The target is the ferredoxin subunit of a non-heme iron oxygenase from Alphaproteobacteria, a small electron carrier. The site is mostly loops, with a little strand and helix, and the binder is a 117-residue nanobody.

Target sequence: MPWIKTIPTSELGEEGLASAQAGNVWVALYRVDEEYYATSVVCTHGQASLADGYLEGHNIECPLHQGTFDVRTGKPTGAPCTVPVRTFRVRVEDDVILVEVGQGEV

Starting nanobody: QVQLQESGGGLVQPGGSLRLSCAASGSTISTKAVGWYRQAPGKQREPVAISFSDGSTNYAEPVKGRFTISRDNAQNKVYLQMNSLKPEDTAVYYCWLRRDISGPLSWGQGTQVTVSS

Backbone model:
């Protein structure tokens, strides 16, 4: 599956959180303890942007109804979220975040 | 069954403006992420803009500062205001939404935008 360049690590800012395009998909990118993660940007409960939420530890809180997901696995960790969010494999090369997507998503 | 109908495309000179509309039926948009993709001749379809249910938006780099996505949840419509148009914006523009989180995106039939001097 192809690896797509997104944004520099510096664009996650102090909060360690940003949205980006990985080819034809929109992702949220996370930095936790110098490790990087990616999920679909769309919250599975209310379709709000997870990149506008609050990242605390490995939990991303959706801005709309405060449900939470583990950014490592996409599993919901707090109500009202019950459906996992898609995760993506992440790699950093030369301070640029790469995300592995499907062939039809390039 | 979701149906999406784009309108508002046409021929415009460089530097001009167009406003695209998308009327949705079969799903309310108020709880959905909605957006626009475009496809130029001989190219792959590419994202343009997304509007999230929380009121936030995001844009592809080539259109930032020139295009604005908006929605009217009461009328179940999505809009794309396109300013400072350039020849490279020439494409068929598609509105989309995802009714079900686990399902495929629903697409409209597209509206042609042609920017030519």
């Amino acid at each position: 599956m192809p690896w797509i360049k997104t944004i520099p690590t510096s664009e996650l800012g102090e909060e360690g959180l940003a949205s980006a395009q990985a080819g034809n998909v929109w992702v949220a990118l996370y930095r936790v303890d110098e490790e990087y993660y990616a999920t679909s940007v769309v919250c599975t409960h209310g379709q709000a942007s997870l990149a506008d939420g609050y990242l605390e530890g490995h939990n991303i809180e959706c801005p709309l109804h405060q449900g939470t997901f583990d950014v490592r696995t996409g599993k919901p960790t707090g109500a009202p979220c019950t459906v996992p969010v898609r995760t993506f494999r992440v790699r950093v090369e030369d301070d640029v975040i790469l995300v592995e997507v499907g062939q039809g998503e390039v | 069954q979701v149906q999406l109908q784009e309108s508002g495309g046409g021929l415009v000179q460089p530097g001009g403006s167009l406003r695209l509309s998308c009327a949705a039926s079969g799903s309310t948009i108020s709880t959905k992420a909605v957006g626009w993709y475009r496809q130029a001749p001989g190219k792959q379809r590419e994202p343009v803009a997304i509007s999230f249910s929380d009121g936030s938006t995001n844009y592809a780099e080539p259109v930032k500062g020139r295009f604005t996505i908006s929605r009217d949840n009461a009328q179940n419509k999505v809009y794309l205001q396109m300013n400072s148009l350039k020849p490279e914006d020439t494409a068929v523009y598609y509105c989309w939404l995802r009714r079900d989180i686990s399902g495929p995106l629903s697409w409209g039939q597209g509206t042609q935008v042609t920017v030519s001097s």

On the target, the site takes in S19, Q21, G23, N24 and W26, most of the loop from V41 to S49, and D52, L64 and V106. All structures here are computed, and every outcome comes from comparing predicted interfaces, not from measurement. Each round mutates the parent sequence, the best design so far.

Round 1 makes A33F in CDR1, F52Y and Y59T in CDR2, and I101L in CDR3. The starting nanobody cannot be placed reliably on the target, so the old residues have no contacts to assign. The variant's predicted affinity probably sinks below that of the parent sequence. Its placement is also uncertain, leaving no structural explanation.

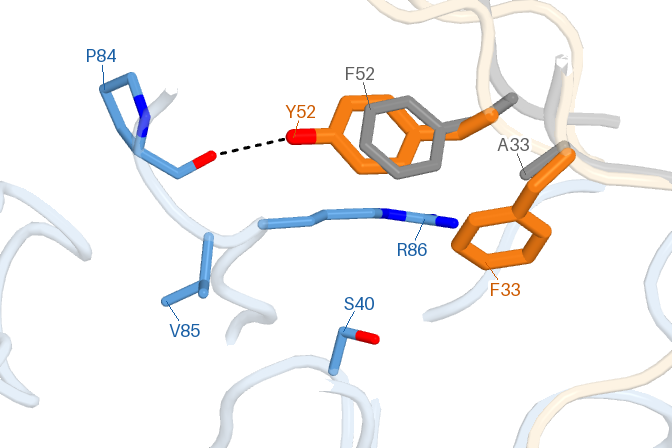
F52Y and A33F near target S40, P84, V85 and R86, with the old binder laid onto the new pose (old side chains gray, new ones orange, target residues blue). These views use one predicted model apiece and draw its polar contacts as dashes; the description keeps to bonds found in a majority of the models.

Round 2 puts in two prolines, T31P and F52P. The prediction is that this variant will lose affinity, and it finds no settled position. Proline restricts the backbone and removes a hydrogen-bond donor, though we cannot tell whether that matters here.

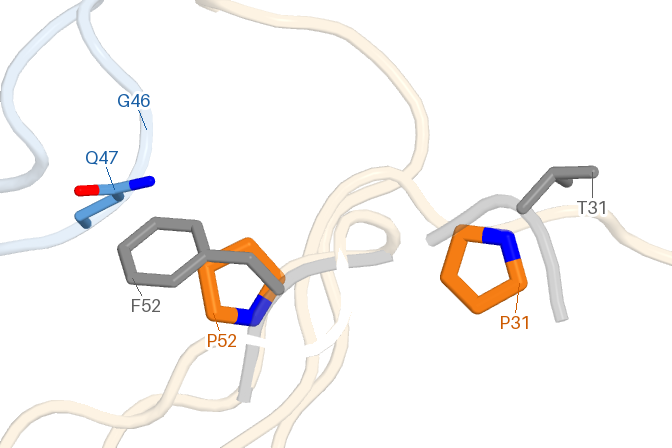
F52P and T31P near target G46 and Q47, with the old binder laid onto the new pose.

Round 3 redistributes aromatic rings through F52Q, S53Y, Y59W and R98Y. Here is the call: predicted binding is down. There are no trustworthy contacts to say why.

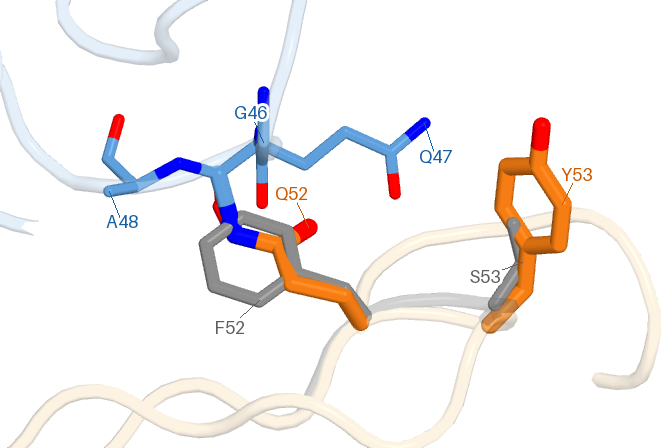
S53Y and F52Q near target G46, Q47 and A48, with the old binder laid onto the new pose.

Round 4 trades two CDR2 serines for an amide and an acid, S53N and S56D. It would seem that the pair leaves computed affinity lower, with the binding mode still unresolved.

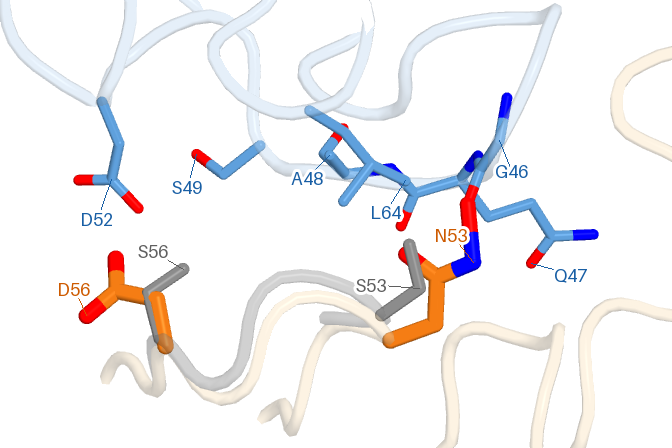
S53N and S56D beside target G46 to S49, D52 and L64.

Round 5 makes CDR2 more hydrophobic with S53W and N58L. Modelled affinity probably falls below the parent's, and the added nonpolar surface brings no dependable interface.

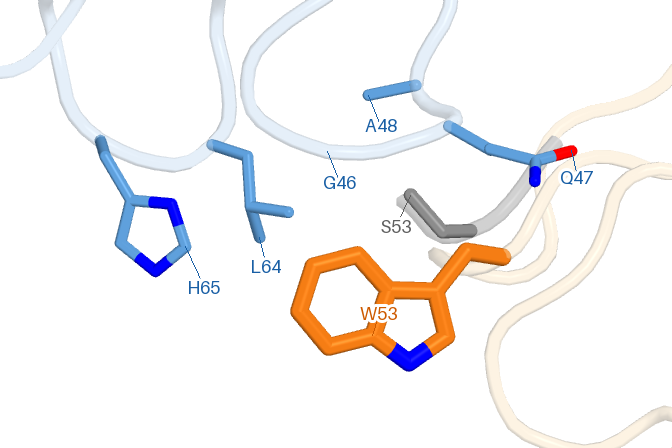
S53W beside target G46, Q47, A48, L64 and H65.

Round 6 combines I50V, F52L, S56N and N58S, mostly shrinking CDR2 side chains. This variant is expected to lose affinity. Its placement is too doubtful to point to a cause.

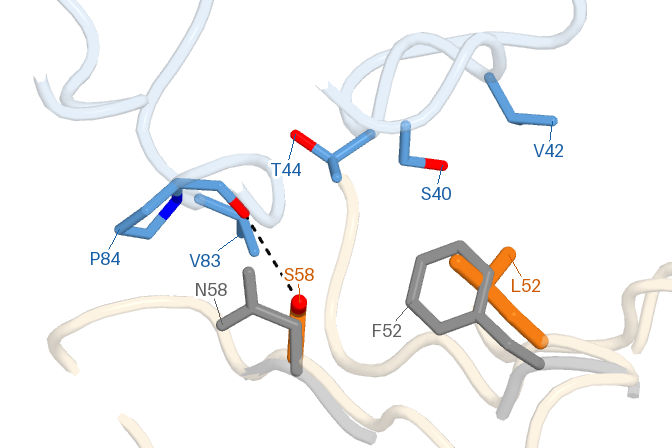
F52L and N58S near target S40, V42 and T44, with the old binder laid onto the new pose.

Round 7 changes the same positions with I50R, F52V, S56R and N58T, adding positive charge. The computed call is that binding is down, again without a clear docking. The starting nanobody remains the parent sequence.

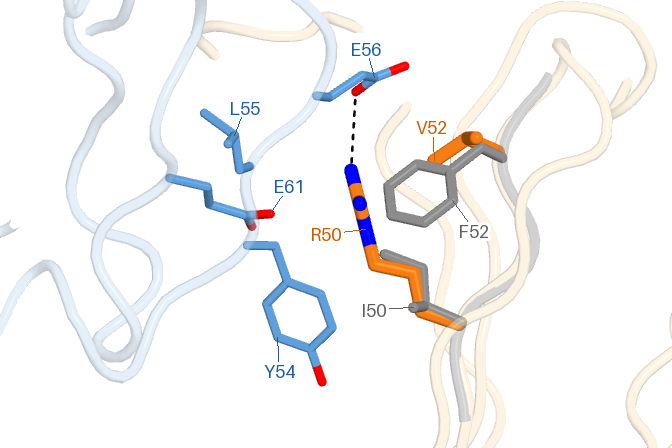
I50R and F52V near target Y54, L55, E56 and E61, with the old binder laid onto the new pose.

Round 8 pairs I50V with Y59I, at opposite ends of CDR2. These appear to leave predicted affinity far higher, and both are carried forward. The nanobody now takes a definite position, with V50 resting against target W26 and I59 grazing the same residue. Aliphatic side chains suit the broad face of a tryptophan, which may help seat the binder. Neither mutation is tested alone, however, and I50V was also part of round 6.

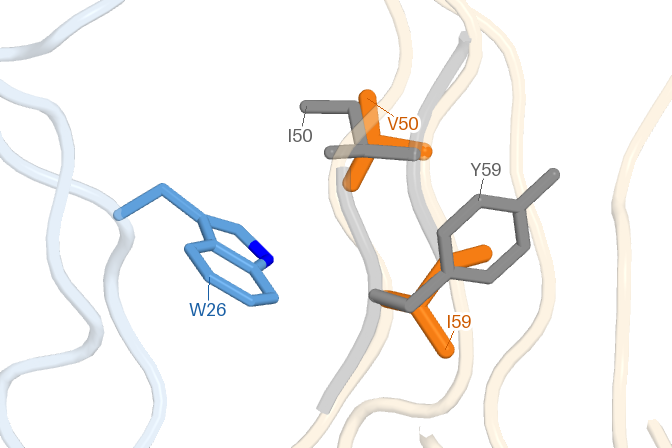
I50V and Y59I beside target W26.

Round 9 makes T31Y and N58H. In the parent, T31 only brushes target G46 and Q47, while N58 hydrogen-bonds to target S19 and lies against W26. Predicted affinity probably sinks far below the parent's. The defined binding mode disappears. Either new ring might crowd the interface, but their effects cannot be separated.

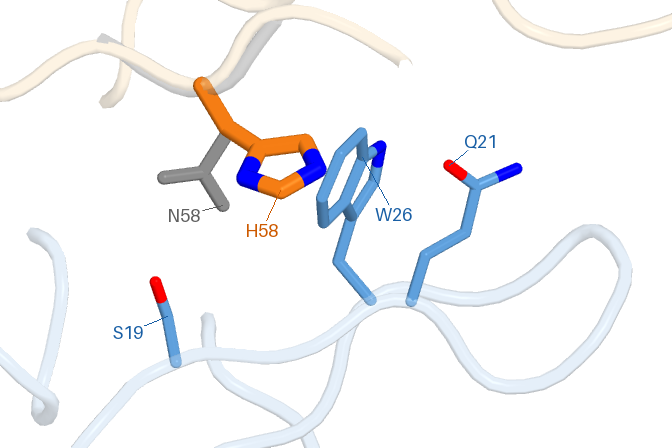
N58H near target S19, Q21 and W26, with the variant laid onto the earlier design's pose.

Round 10 tries V50M and S53T. V50 sits against target W26, and S53 hydrogen-bonds to the backbone of target G46, Q47 and A48, including a main-chain pairing with Q47. The variant is predicted to gain affinity and becomes the parent sequence.

M50 stays on target W26, while T53 keeps the serine's bonds and adds packing against target Q47. Threonine offers a hydroxyl plus a methyl, and flexible methionine may fit the tryptophan better. Either could outweigh what is lost: binder K32's packing against target Q47, binder F52's against target V42, and binder N58's bond to target S19.

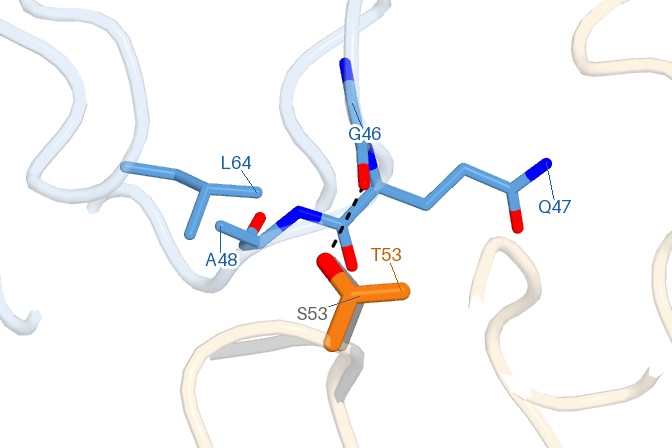
S53T beside target G46, Q47, A48 and L64.

Round 11 introduces F52L and T53E. The F52 ring lies against target V41, A48 and S49, and T53 holds the backbone of the same loop. Here the prediction is that binding is sharply down. L52 trades target V41 for V42. E53 reaches target L64 and still bonds to Q47, but lets go of G46 and A48. Glutamate is probably too long to reproduce that close network, though losing the ring may also contribute.

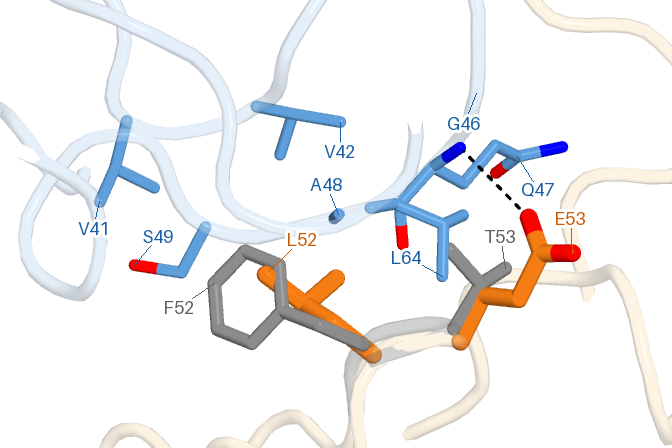
T53E and F52L beside target V41, V42, G46 to S49 and L64.

Round 12 spans all three CDRs with K32H, D54S, R98L and I101P. K32 grazes target Q47, R98 packs against it and makes a backbone hydrogen bond, and I101 rests on target V42 and T44. D54 touches target A48 and P63 and bonds to the S49 backbone, but sits near the target's negatively charged D52. It would seem that the set leaves modelled affinity higher, so all four are kept.

H32 and P101 now pack against target Q47, with P101 also on T44. L98 preserves the arginine's contacts and adds target V42, while the binder's framework P47 picks up target Q21. S54 makes only light contact, but removes the pairing of like charges. Less repulsion and a snugger fit around target Q47 are both plausible reasons.

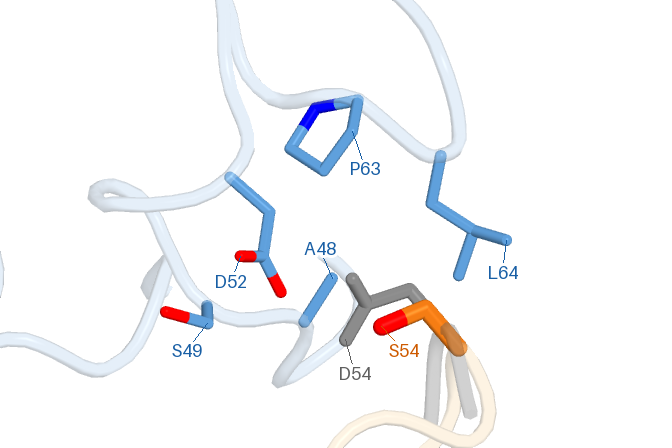
D54S beside target A48, S49, D52, P63 and L64.

Round 13 makes F52W, S56W, N58S and L98Q. On the target, the old residues respectively cover V41, A48 and S49, hydrogen-bond to D52, lean on W26, and contact V42 and Q47. Computed affinity probably drops far below the parent's. No reliable placement survives. Two tryptophans may be too bulky, and replacing binder S56 removes a hydroxyl suited to the target's aspartate.

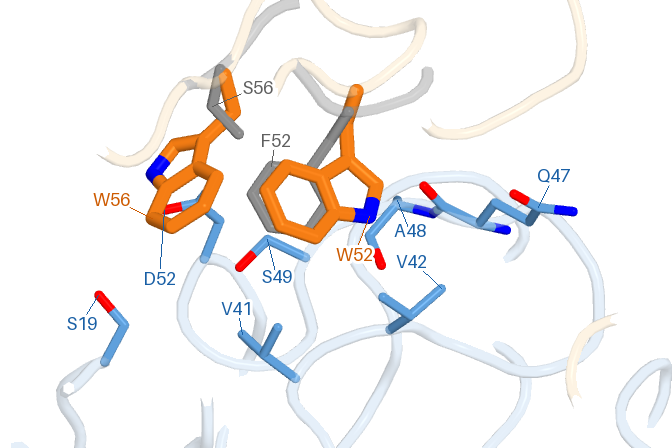
F52W and S56W near target V41, A48, S49 and D52, with the variant laid onto the earlier design's pose.

Round 14 installs two valines, F52V and L98V, where F52 meets target V41, A48 and S49 and L98 meets target V42 and Q47. This variant is expected to lose a great deal of affinity. V52 no longer reaches target V41, and V98 loses both target V42 and the hydrogen bond to Q47. Valine seems too short for one or both jobs, and gains elsewhere, such as binder M50 reaching target V42, do not compensate.

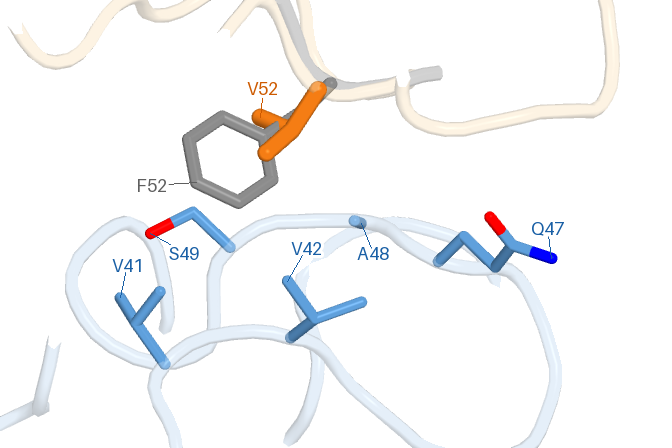
F52V beside target V41, V42, Q47, A48 and S49.

Round 15 combines T53H and R99A. T53 bonds along the target backbone from G46 to A48, whereas R99 only skims target Q47. The call for this pair: modelled binding is down. H53 keeps bonds to target G46 and Q47 and touches L64, but loses the A48 bond, and binder P101 slips off target Q47. A99 remains peripheral, so the altered bonding at position 53 is the likelier cause.

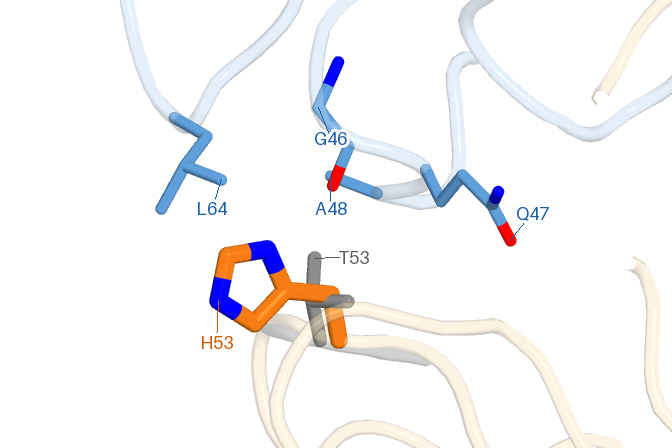
T53H beside target G46, Q47, A48 and L64.

Round 16 makes M50R and P101Q. M50 lies on target W26, and P101 on target T44 and Q47. Together they appear to leave predicted affinity much lower, and the docking becomes uncertain. Replacing nonpolar packing residues with a charge and an amide may make these surfaces costlier to bury.

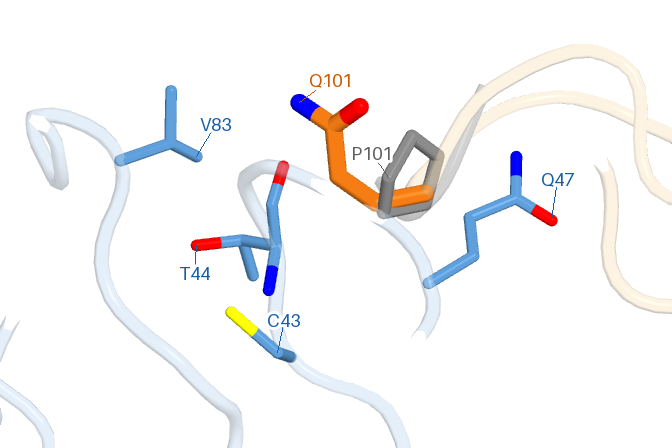
P101Q beside target C43, T44, Q47 and V83.

Round 17 pairs A33G with the reversion P101I. A33 bonds through its backbone to target Q47, and P101 touches target T44 and Q47. Expected affinity probably sinks below the parent's. G33 keeps its bond, but I101 packs only against target T44. In the binder's framework, Y37 loses its bond to target N24 and P47 leaves target Q21. Despite new hydrogen bonds elsewhere, the cost may come from looser loops, since both mutations add backbone freedom.

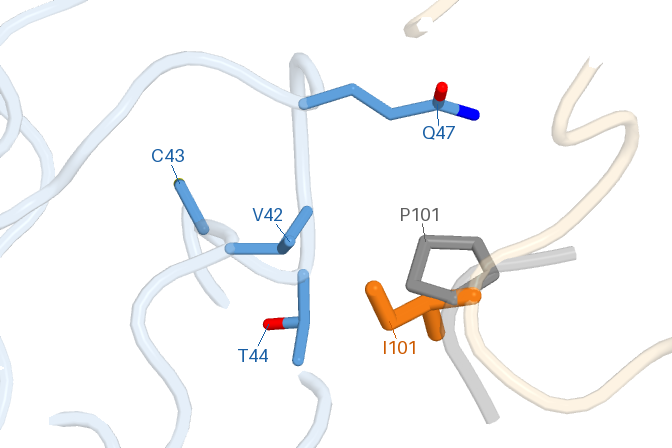
P101I beside target V42, C43, T44 and Q47.

Round 18 brings F52I, N58T, I59V and R99N. F52 covers target V41, A48 and S49, and N58 leans on target W26; I59 and R99 merely brush target W26 and Q47, respectively. The prediction is that this variant will lose affinity heavily. It cannot be placed with confidence, so suspicion falls on positions 52 and 58 only because they had the firmer contacts.

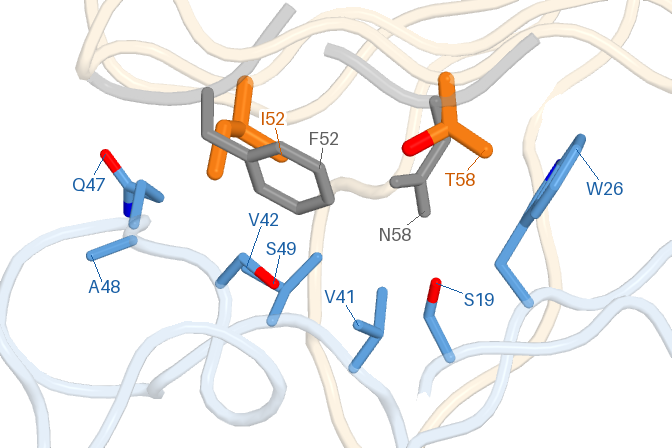
F52I and N58T near target S19, W26, V41, A48 and S49.

Round 19 makes two conservative swaps, T53S and L98I. T53 bonds to the target backbone from G46 to A48, and L98 contacts target V42 and Q47. Here is the call: computed binding is down. Both replacements keep the same partners, and binder F52 even gains target V42, so the contacts do not explain the loss.

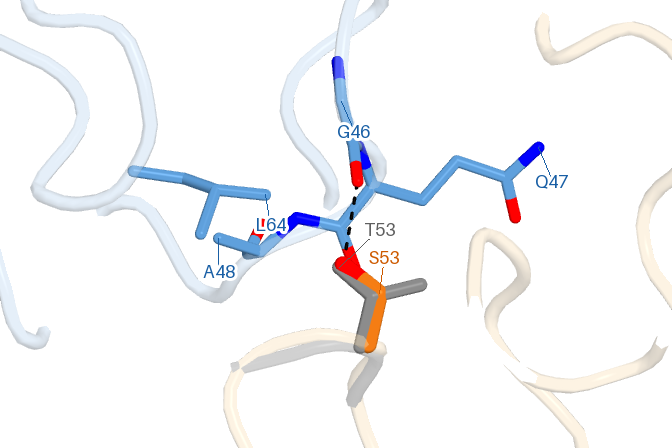
T53S beside target G46, Q47, A48 and L64.

The best design overall comes from round 12 and carries K32H, I50M, S53T, D54S, Y59I, R98L and I101P. Its interface is confidently modelled, and it is predicted to bind far better than the start.

Final nanobody: QVQLQESGGGLVQPGGSLRLSCAASGSTISTHAVGWYRQAPGKQREPVAMSFTSGSTNIAEPVKGRFTISRDNAQNKVYLQMNSLKPEDTAVYYCWLLRDPSGPLSWGQGTQVTVSS

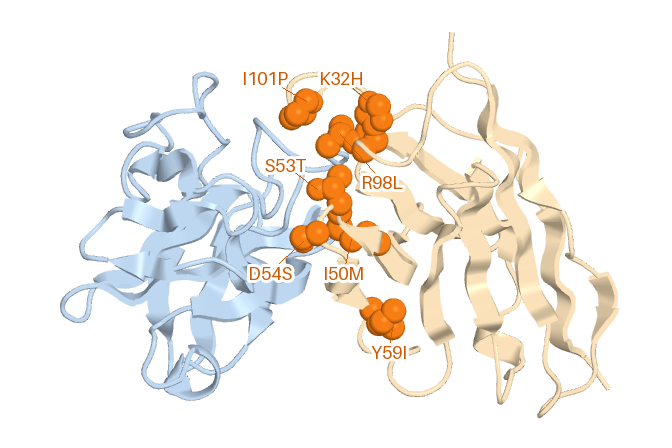
The final complex, with the target pale blue, the binder pale orange and side chains that differ from the start as orange spheres.

The predictions favor a binder that holds two features of this target. The first is W26, met by nonpolar M50 along with the binder's N58 and P47, while framework Y37 and R45 hydrogen-bond to nearby target N24. Every confidently placed design also has isoleucine at binder position 59, despite its light contact.

The second is the target loop from V41 to S49. Here the favored binder has phenylalanine at 52 to span target V41, A48 and S49, and threonine at 53 to bond to the loop's backbone. Binder H32, A33, L98 and P101 surround target Q47, with the leucine reaching V42 and the proline T44. Near target D52, small neutral serines are favored at binder positions 54 and 56.

The predictions argue against an acid near target D52, long or bulky residues at binder position 53, charged or polar replacements at 50, 98 and 101, and shortening L98. Every variant that replaces binder F52 or N58 also fares worse. Because the mutations always come in groups, these preferences are inferred from combinations.